How can a binder cover a surface where charged and nonpolar side chains lie side by side? Burying nonpolar groups usually pays, but a charge stripped of its water needs a new partner. That is the problem a nanobody (VHH) faces on GTPase IMAP family member 7-like isoform X1 from Labeo rohita.

The target, possibly one domain of the protein: MSKEQPPQMRIVLLGSSVSENSLVGNFILGRAAFDSEAPPDVVERVTGRLKDRHVMIINSPQLLQTNISDHQITQTVRECVHLSDPGPHVIVLLLKH

The starting nanobody: QVQLVESGGGLVQAGGSLRLSCAASGFTSSDLRLWWYRQAPGKEREWVAAIYSDLGRTWYADSVKGRFTISRDNAKNTVYLQMNSLKPEDTAVYYCNVKTYDEGGTLKNYWGQGTQVTVSA

Co-folded model of the target and the binder:
Amino acid sequence: MSKEQPPQMRIVLLGSSVSENSLVGNFILGRAAFDSEAPPDVVERVTGRLKDRHVMIINSPQLLQTNISDHQITQTVRECVHLSDPGPHVIVLLLKH
Amino acid sequence: QVQLVESGGGLVQAGGSLRLSCAASGFTSSDLRLWWYRQAPGKEREWVAAIYSDLGRTWYADSVKGRFTISRDNAKNTVYLQMNSLKPEDTAVYYCNVKTYDEGGTLKNYWGQGTQVTVSA
């Protein structure tokens, strides 16, 4: 690999809180890139840099909610897989304590 | 200079239809995230529909699924909200919102002035 640009790293953030997921995503990117007031069913894809690496973060703050329906799970998983094509490198689970 | 201009609101009978438009200009990026919100008197503003330019993805609030359709005309840089089977509960001021990134990669929100939709029984 003689290219100067690092490879794309695709990260999926799964959680149950829009505000907490946004804080983690913003921390990774070092900027206010995620909308902490977005509806939880919106899956956001944001690109940026972590150190010198190009990263893509797919944020799904609804998927780990206890009241999520099977239909919503299926739809959200399909969206995350599609947005992360050919698939994520890292999946981060933001669990409630 | 960013501008968002909504139009197409008005008075309509229950069961009727309206099409709202949001013309967006002055944005430096073609990767825009366009949203429709609404606010009824005495209520908090609520999300209605969104369209993202990346893959044409759309999202709808449960209260409008099957009745409202969001679409985009890229040539005119205009987003539409087709509202069918309108109910008195849809009465509200409808706002266009665009989310986009500044040069530093920070998400910024831009709001239109709103257009009134009134649905009579």

All structures here are predicted, and every verdict on binding is computed from their interfaces rather than measured. Numbering runs sequentially along each chain, without an antibody scheme. Substitutions are always in the binder, and each trial is compared with the working design, the best so far. At first that is the starting nanobody, which cannot be placed on the target with confidence.

## Trial 1: Tyr101

What does Tyr101Thr in CDR3 do?

Prediction: Computed binding goes down. Threonine keeps a hydroxyl but gives up the aromatic ring. Neither design has a reliable pose, so contacts cannot explain the loss.

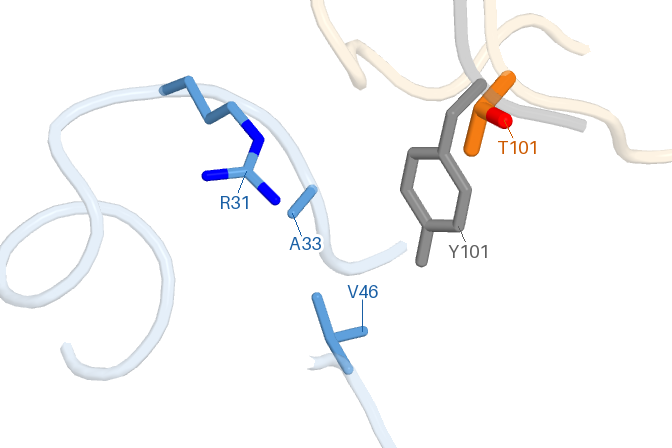
Tyr101Thr with target Arg31, Ala33 and Val46; close-ups show the old side chain in gray, the new in orange and target residues in blue. Here and below, any dashes link polar atoms that lie close in one sampled model; the text follows the consensus of the predictions, so the two can differ.

## Trial 2: Arg33 and Gly105

How do Arg33Tyr in CDR1 and Gly105Thr in CDR3 fare together?

Prediction: The pair ranks worse. One removes a positive charge and the other restricts a flexible backbone, but with the placement uncertain, either could be responsible.

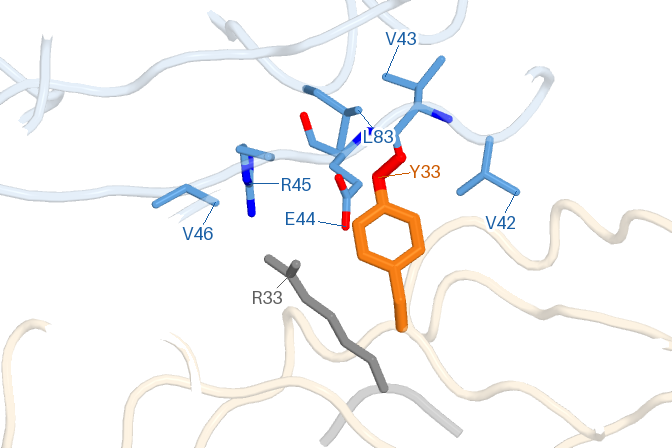
Arg33Tyr with target Val42 through Val46 and Leu83.

## Trial 3: Leu55 and Leu107

What follows from Leu55Asp in CDR2 with Leu107Met in CDR3?

Prediction: Predicted binding is essentially unchanged. An added carboxylate and a more flexible nonpolar chain leave the pose unresolved, and neither is kept.

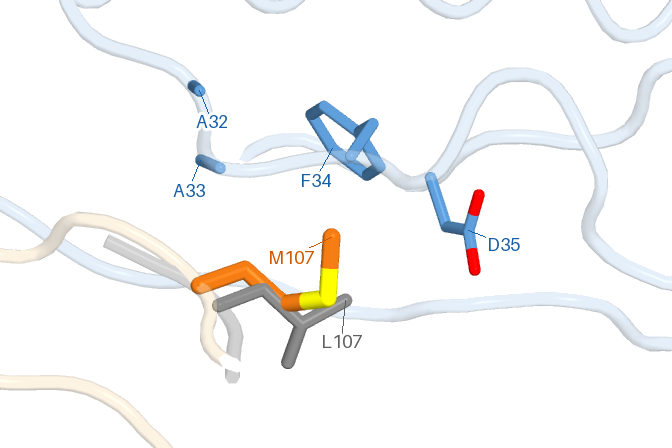
Leu107Met with target Ala32 through Asp35.

## Trial 4: Leu55 and Arg57

What if Leu55Asp comes with Arg57His, also in CDR2?

Prediction: This combination is predicted to be harmful. Both changes make the loop more negative, though there are no trustworthy contacts to show whether that matters.

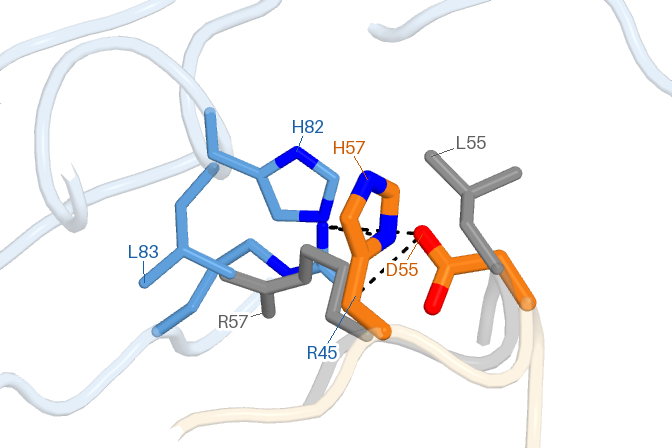
Arg57His and Leu55Asp with target Arg45, His82 and Leu83, the old binder laid onto the new pose.

## Trial 5: Leu55 and Leu107

How does the binder respond to Leu55Met and Leu107Ala?

Prediction: Predicted binding is reduced. Alanine offers much less nonpolar surface than leucine, a possible cause that cannot be checked without a settled pose.

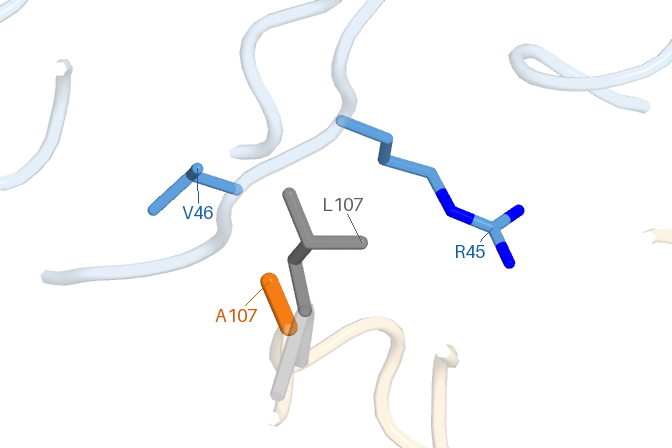
Leu107Ala with target Arg45 and Val46, the old binder laid onto the new pose.

## Trial 6: Tyr52 and Arg57

What comes of Tyr52Val and Arg57Gly in CDR2?

Prediction: The variant ranks worse. It sheds a ring and a long cationic side chain, and its placement remains too doubtful to interpret. The starting nanobody is still the working design.

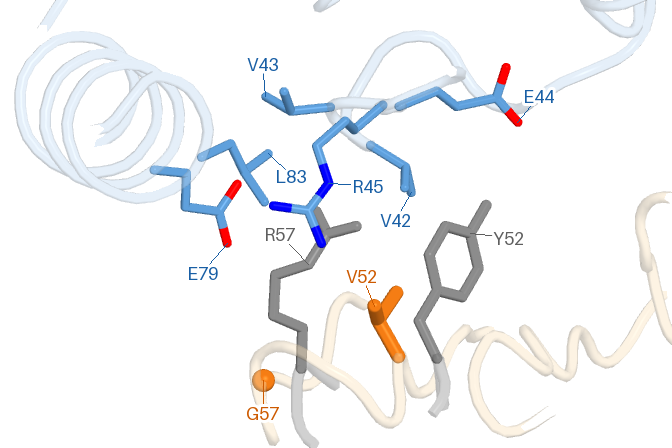
Tyr52Val and Arg57Gly with target Val42 through Arg45, Glu79 and Leu83.

## Trial 7: Tyr52

What does Tyr52Phe do alone?

Prediction: Computed binding goes up sharply. The complex now has a credible pose, with Phe52 resting against target Val42. Only a hydroxyl has gone, which suggests that this nonpolar spot accepts a ring but penalizes burying a polar group. Phe52 joins the working design.

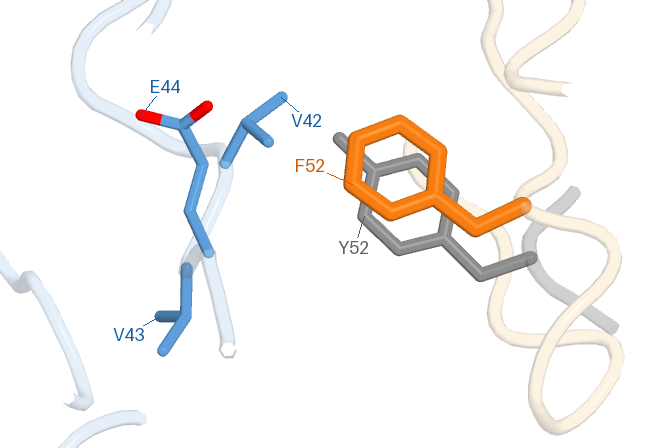
Tyr52Phe with target Val42, Val43 and Glu44.

## Trial 8: Leu107

What is the effect of Leu107His in CDR3?

Prediction: It ranks far worse. Leu107 lies against target Asp35 and shares a backbone-to-backbone hydrogen bond with target Ala32. With histidine, the whole pose becomes uncertain. Histidine has the same backbone groups, so the likely trouble is the shape or polarity of its ring.

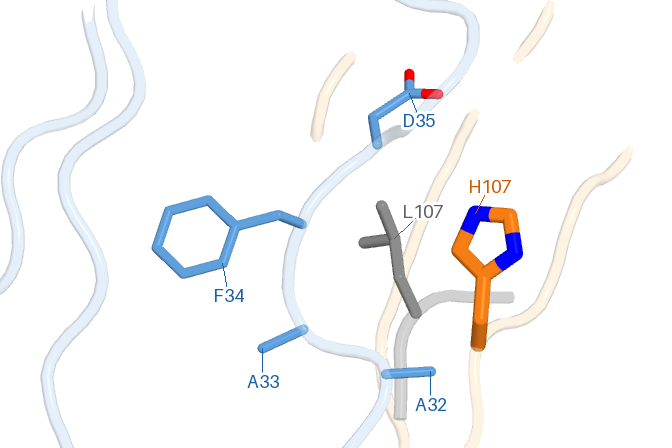
Leu107His with target Ala32 through Asp35, the variant laid onto the earlier design's pose.

## Trial 9: Leu55 and Lys99

How do Leu55Ile in CDR2 and Lys99Arg in CDR3 fare?

Prediction: Predicted binding is greatly reduced. Leu55 only grazes target Arg45 and Leu83, and isoleucine makes no consistent contact. Arg99 keeps the lysine's packing and salt bridge with target Asp35. Elsewhere, binder Arg57 loses its hydrogen bond to the target's Val43 backbone and its contact with Leu83. Either conservative change may therefore act indirectly, by disturbing Arg57.

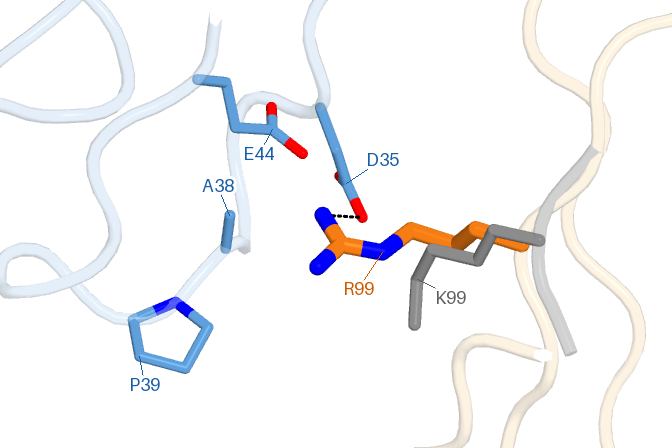
Lys99Arg with target Asp35, Ala38, Pro39 and Glu44.

## Trial 10: Tyr101 and Gly105

What happens when CDR3 takes Tyr101Arg and Gly105Asn?

Prediction: Computed binding goes down steeply. Arg101 retains the hydrogen bond to the target's Ala33 backbone and adds a salt bridge to Glu44, but no longer packs against Ala33. Asn105 keeps the backbone bond to target Arg31, touches Val46 and hydrogen-bonds to Thr47.

The pose shifts: binder Tyr37 and Trp59 gain contacts with target Glu37 and Pro39, while binder Trp35 leaves target Val42, and binder Arg57 leaves target Val43 and Leu83. The new polar bonds apparently do not repay what is displaced.

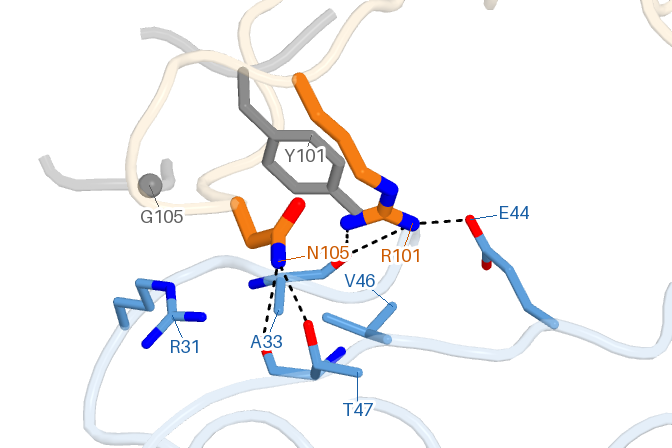
Tyr101Arg and Gly105Asn with target Arg31, Ala33, Glu44, Val46 and Thr47.

## Trial 11: Trp35 and Tyr101

What do Trp35Val in CDR1 and Tyr101Phe in CDR3 do together?

Prediction: Predicted binding is greatly improved. Trp35 touches target Ala38, Pro39 and Val42, whereas valine reaches only Pro39. Phe101 gives up the hydrogen bond to target Ala33 but lies against both Ala33 and Val46. Binder Arg33 also gains a hydrogen bond to the target's Arg45 backbone. A better nonpolar fit is plausible, although this trial cannot divide the credit. Both substitutions are carried forward.

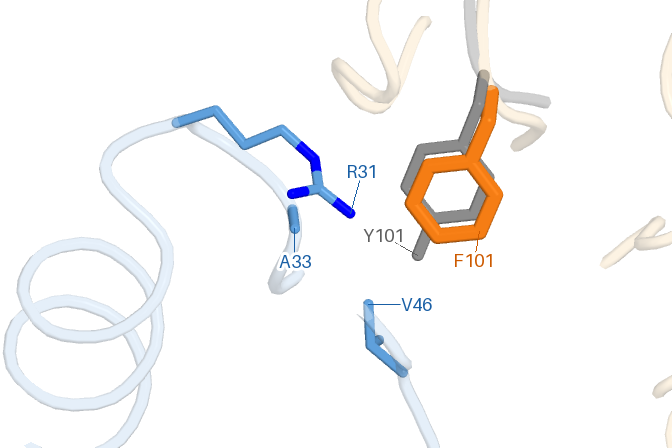
Tyr101Phe with target Arg31, Ala33 and Val46.

## Trial 12: Ala50

What follows from Ala50Gly in CDR2?

Prediction: It is predicted to be very harmful. Ala50 just brushes target Val42, and glycine has no lasting contact. Binder Val35 loses target Pro39, while binder Trp47 loses its packing, and Trp59 its hydrogen bond, with target Asp41. New contacts form with target Ala38, Arg45 and His82. The methyl group may support its neighbors or steady the backbone.

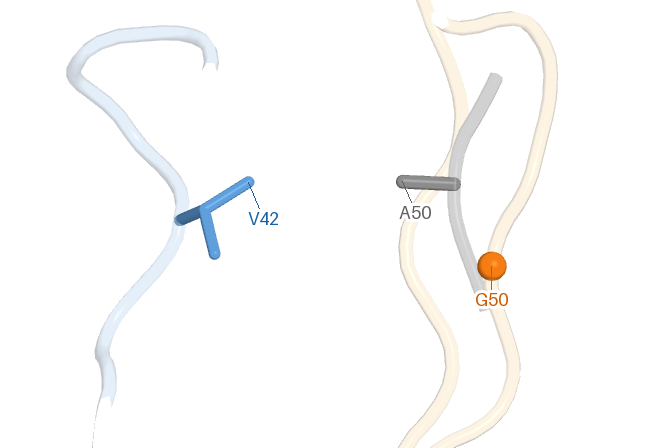
Ala50Gly with target Val42.

## Trial 13: Trp59 and Gly104

How does the design fare with Trp59Val in CDR2 and Gly104Ser in CDR3?

Prediction: It ranks far worse, and no dependable pose remains. Trp59 spans target Asp41, Val42 and Val43 and hydrogen-bonds to the Asp41 backbone, whereas Gly104 only skims target Arg31. Valine can supply neither the indole's breadth nor its NH, making it the likelier cause, though serine may contribute.

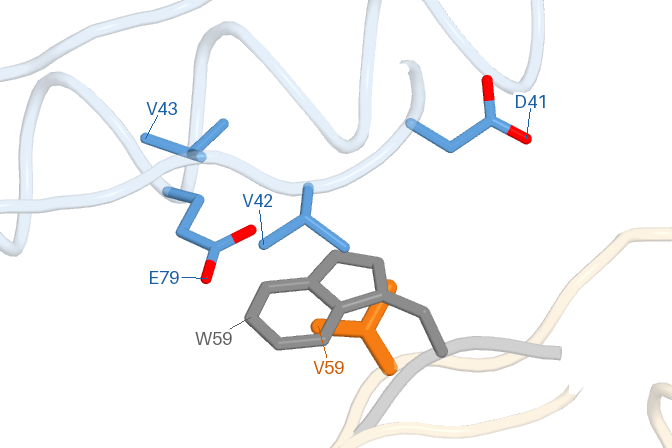
Trp59Val with target Asp41, Val42, Val43 and Glu79.

## Trial 14: Gly105

What does Gly105Arg do in CDR3?

Prediction: Computed binding stays about level. The backbone hydrogen bond to target Arg31 survives, and the new side chain lies along that arginine, where charge repulsion may offset the added packing. Binder Arg33 moves its hydrogen bond from the target's Arg45 backbone to that of Ala33. Gly105 stays.

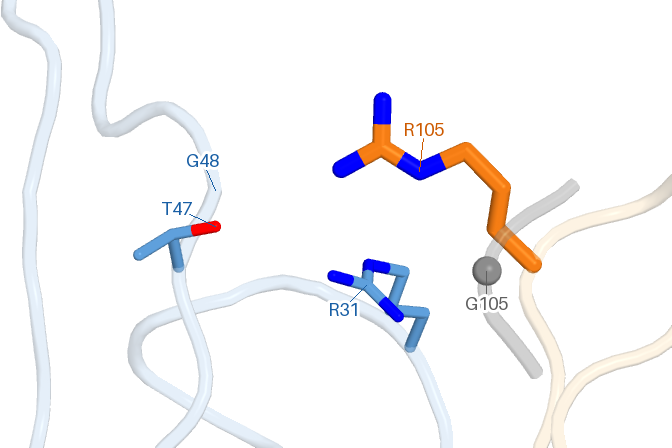
Gly105Arg with target Arg31, Thr47 and Gly48.

## Trial 15: Val35

What is the effect of Val35Tyr in CDR1?

Prediction: It is predicted to be harmless, with no clear gain. Tyrosine meets target Pro39 as valine does, so its extra bulk seems to add nothing. The working design keeps valine.

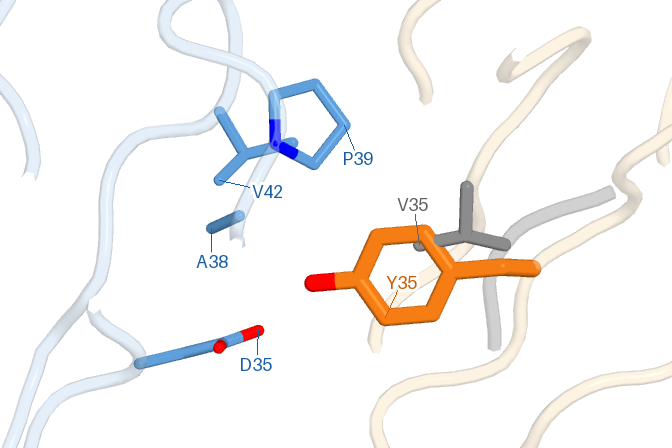
Val35Tyr with target Asp35, Ala38, Pro39 and Val42.

## Trial 16: Gly104

What comes of Gly104Asp in CDR3?

Prediction: The variant ranks about the same and is not adopted. Like glycine, aspartate makes only glancing contact with target Arg31. No salt bridge forms, and the carboxylate probably stays in water.

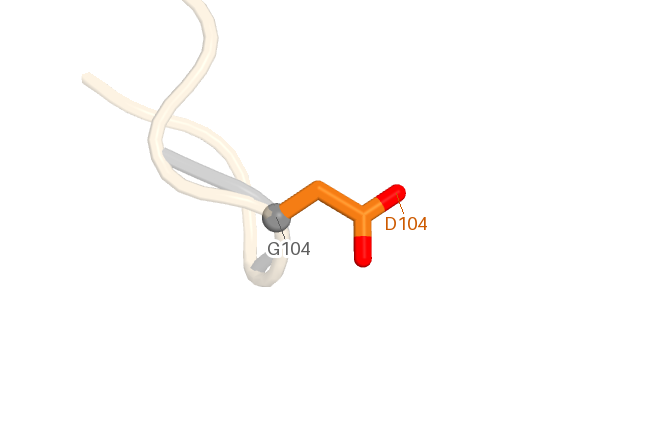
Gly104Asp, with no target residue close enough to be drawn.

## Trial 17: Phe101

What happens with Phe101Tyr, now that Val35 is present?

Prediction: Predicted binding is strongly reduced. Tyrosine still touches target Ala33 and regains the hydrogen bond to its backbone, but loses Val46, and binder Trp59 slips off target Val43. This reversal isolates the benefit of Phe101 in this background. The hydroxyl seems to cost more in packing and desolvation than its bond returns.

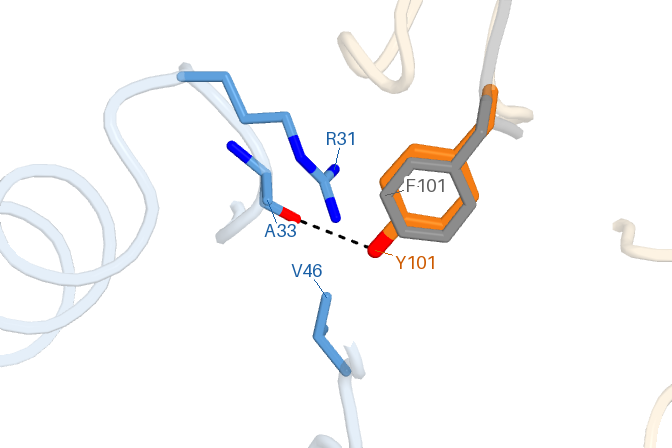
Phe101Tyr with target Arg31, Ala33 and Val46.

## Trial 18: Val35 and Leu107

How do Val35Trp and Leu107Ile fare together?

Prediction: Computed binding goes down a long way. Trp35 touches target Val42 as well as Pro39. Ile107 keeps the backbone bond to target Ala32 and the contact with Ala33 but loses Asp35, and binder Trp59 stops packing against target Asp41. Crowding by tryptophan, the earlier branching of isoleucine, or both could be responsible.

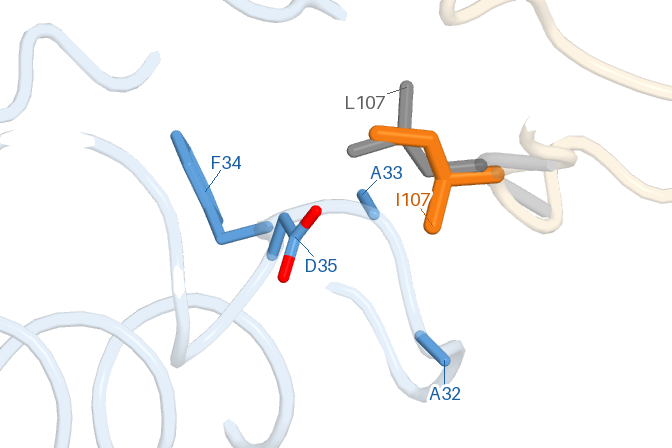
Leu107Ile with target Ala32 through Asp35.

## The resulting design

The best design is that of trial 11, carrying Trp35Val, Tyr52Phe and Tyr101Phe. It ranks far better than the start and has a confidently predicted interface.

Its sequence: QVQLVESGGGLVQAGGSLRLSCAASGFTSSDLRLVWYRQAPGKEREWVAAIFSDLGRTWYADSVKGRFTISRDNAKNTVYLQMNSLKPEDTAVYYCNVKTFDEGGTLKNYWGQGTQVTVSA

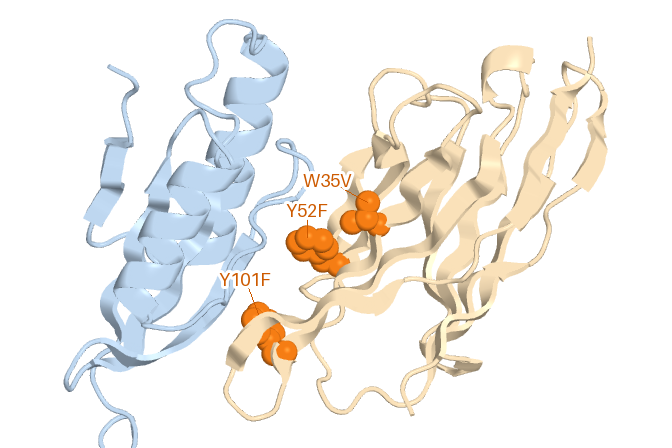
The whole final complex, with the target pale blue, the binder pale orange and side chains that differ from the start as orange spheres.

## What this target wants

The predictions favor aromatic rings without hydroxyls against the target's small nonpolar residues: Phe52 on Val42, and Phe101 on Ala33 and Val46. They also favor keeping the broad Trp59 across target Asp41 to Val43, Leu107 beside target Ala32, Ala33 and Asp35, and the methyl of Ala50. Binder Val35 and framework Trp47 cover target Pro39.

Around this packing, the modelled binder pairs opposite charges: its Arg33, Asp54, Arg57 and Lys99 meet target Glu44, Arg45, Glu79 and Asp35, respectively, although no trial tests these pairs singly. Tyrosine at binder position 35, aspartate at 104 and arginine at 105 are each tolerated without benefit.

The predictions disfavor tyrosine at 52 or 101, histidine at 107 and glycine at 50. They also argue against gaining hydrogen bonds or salt bridges at the price of established nonpolar packing.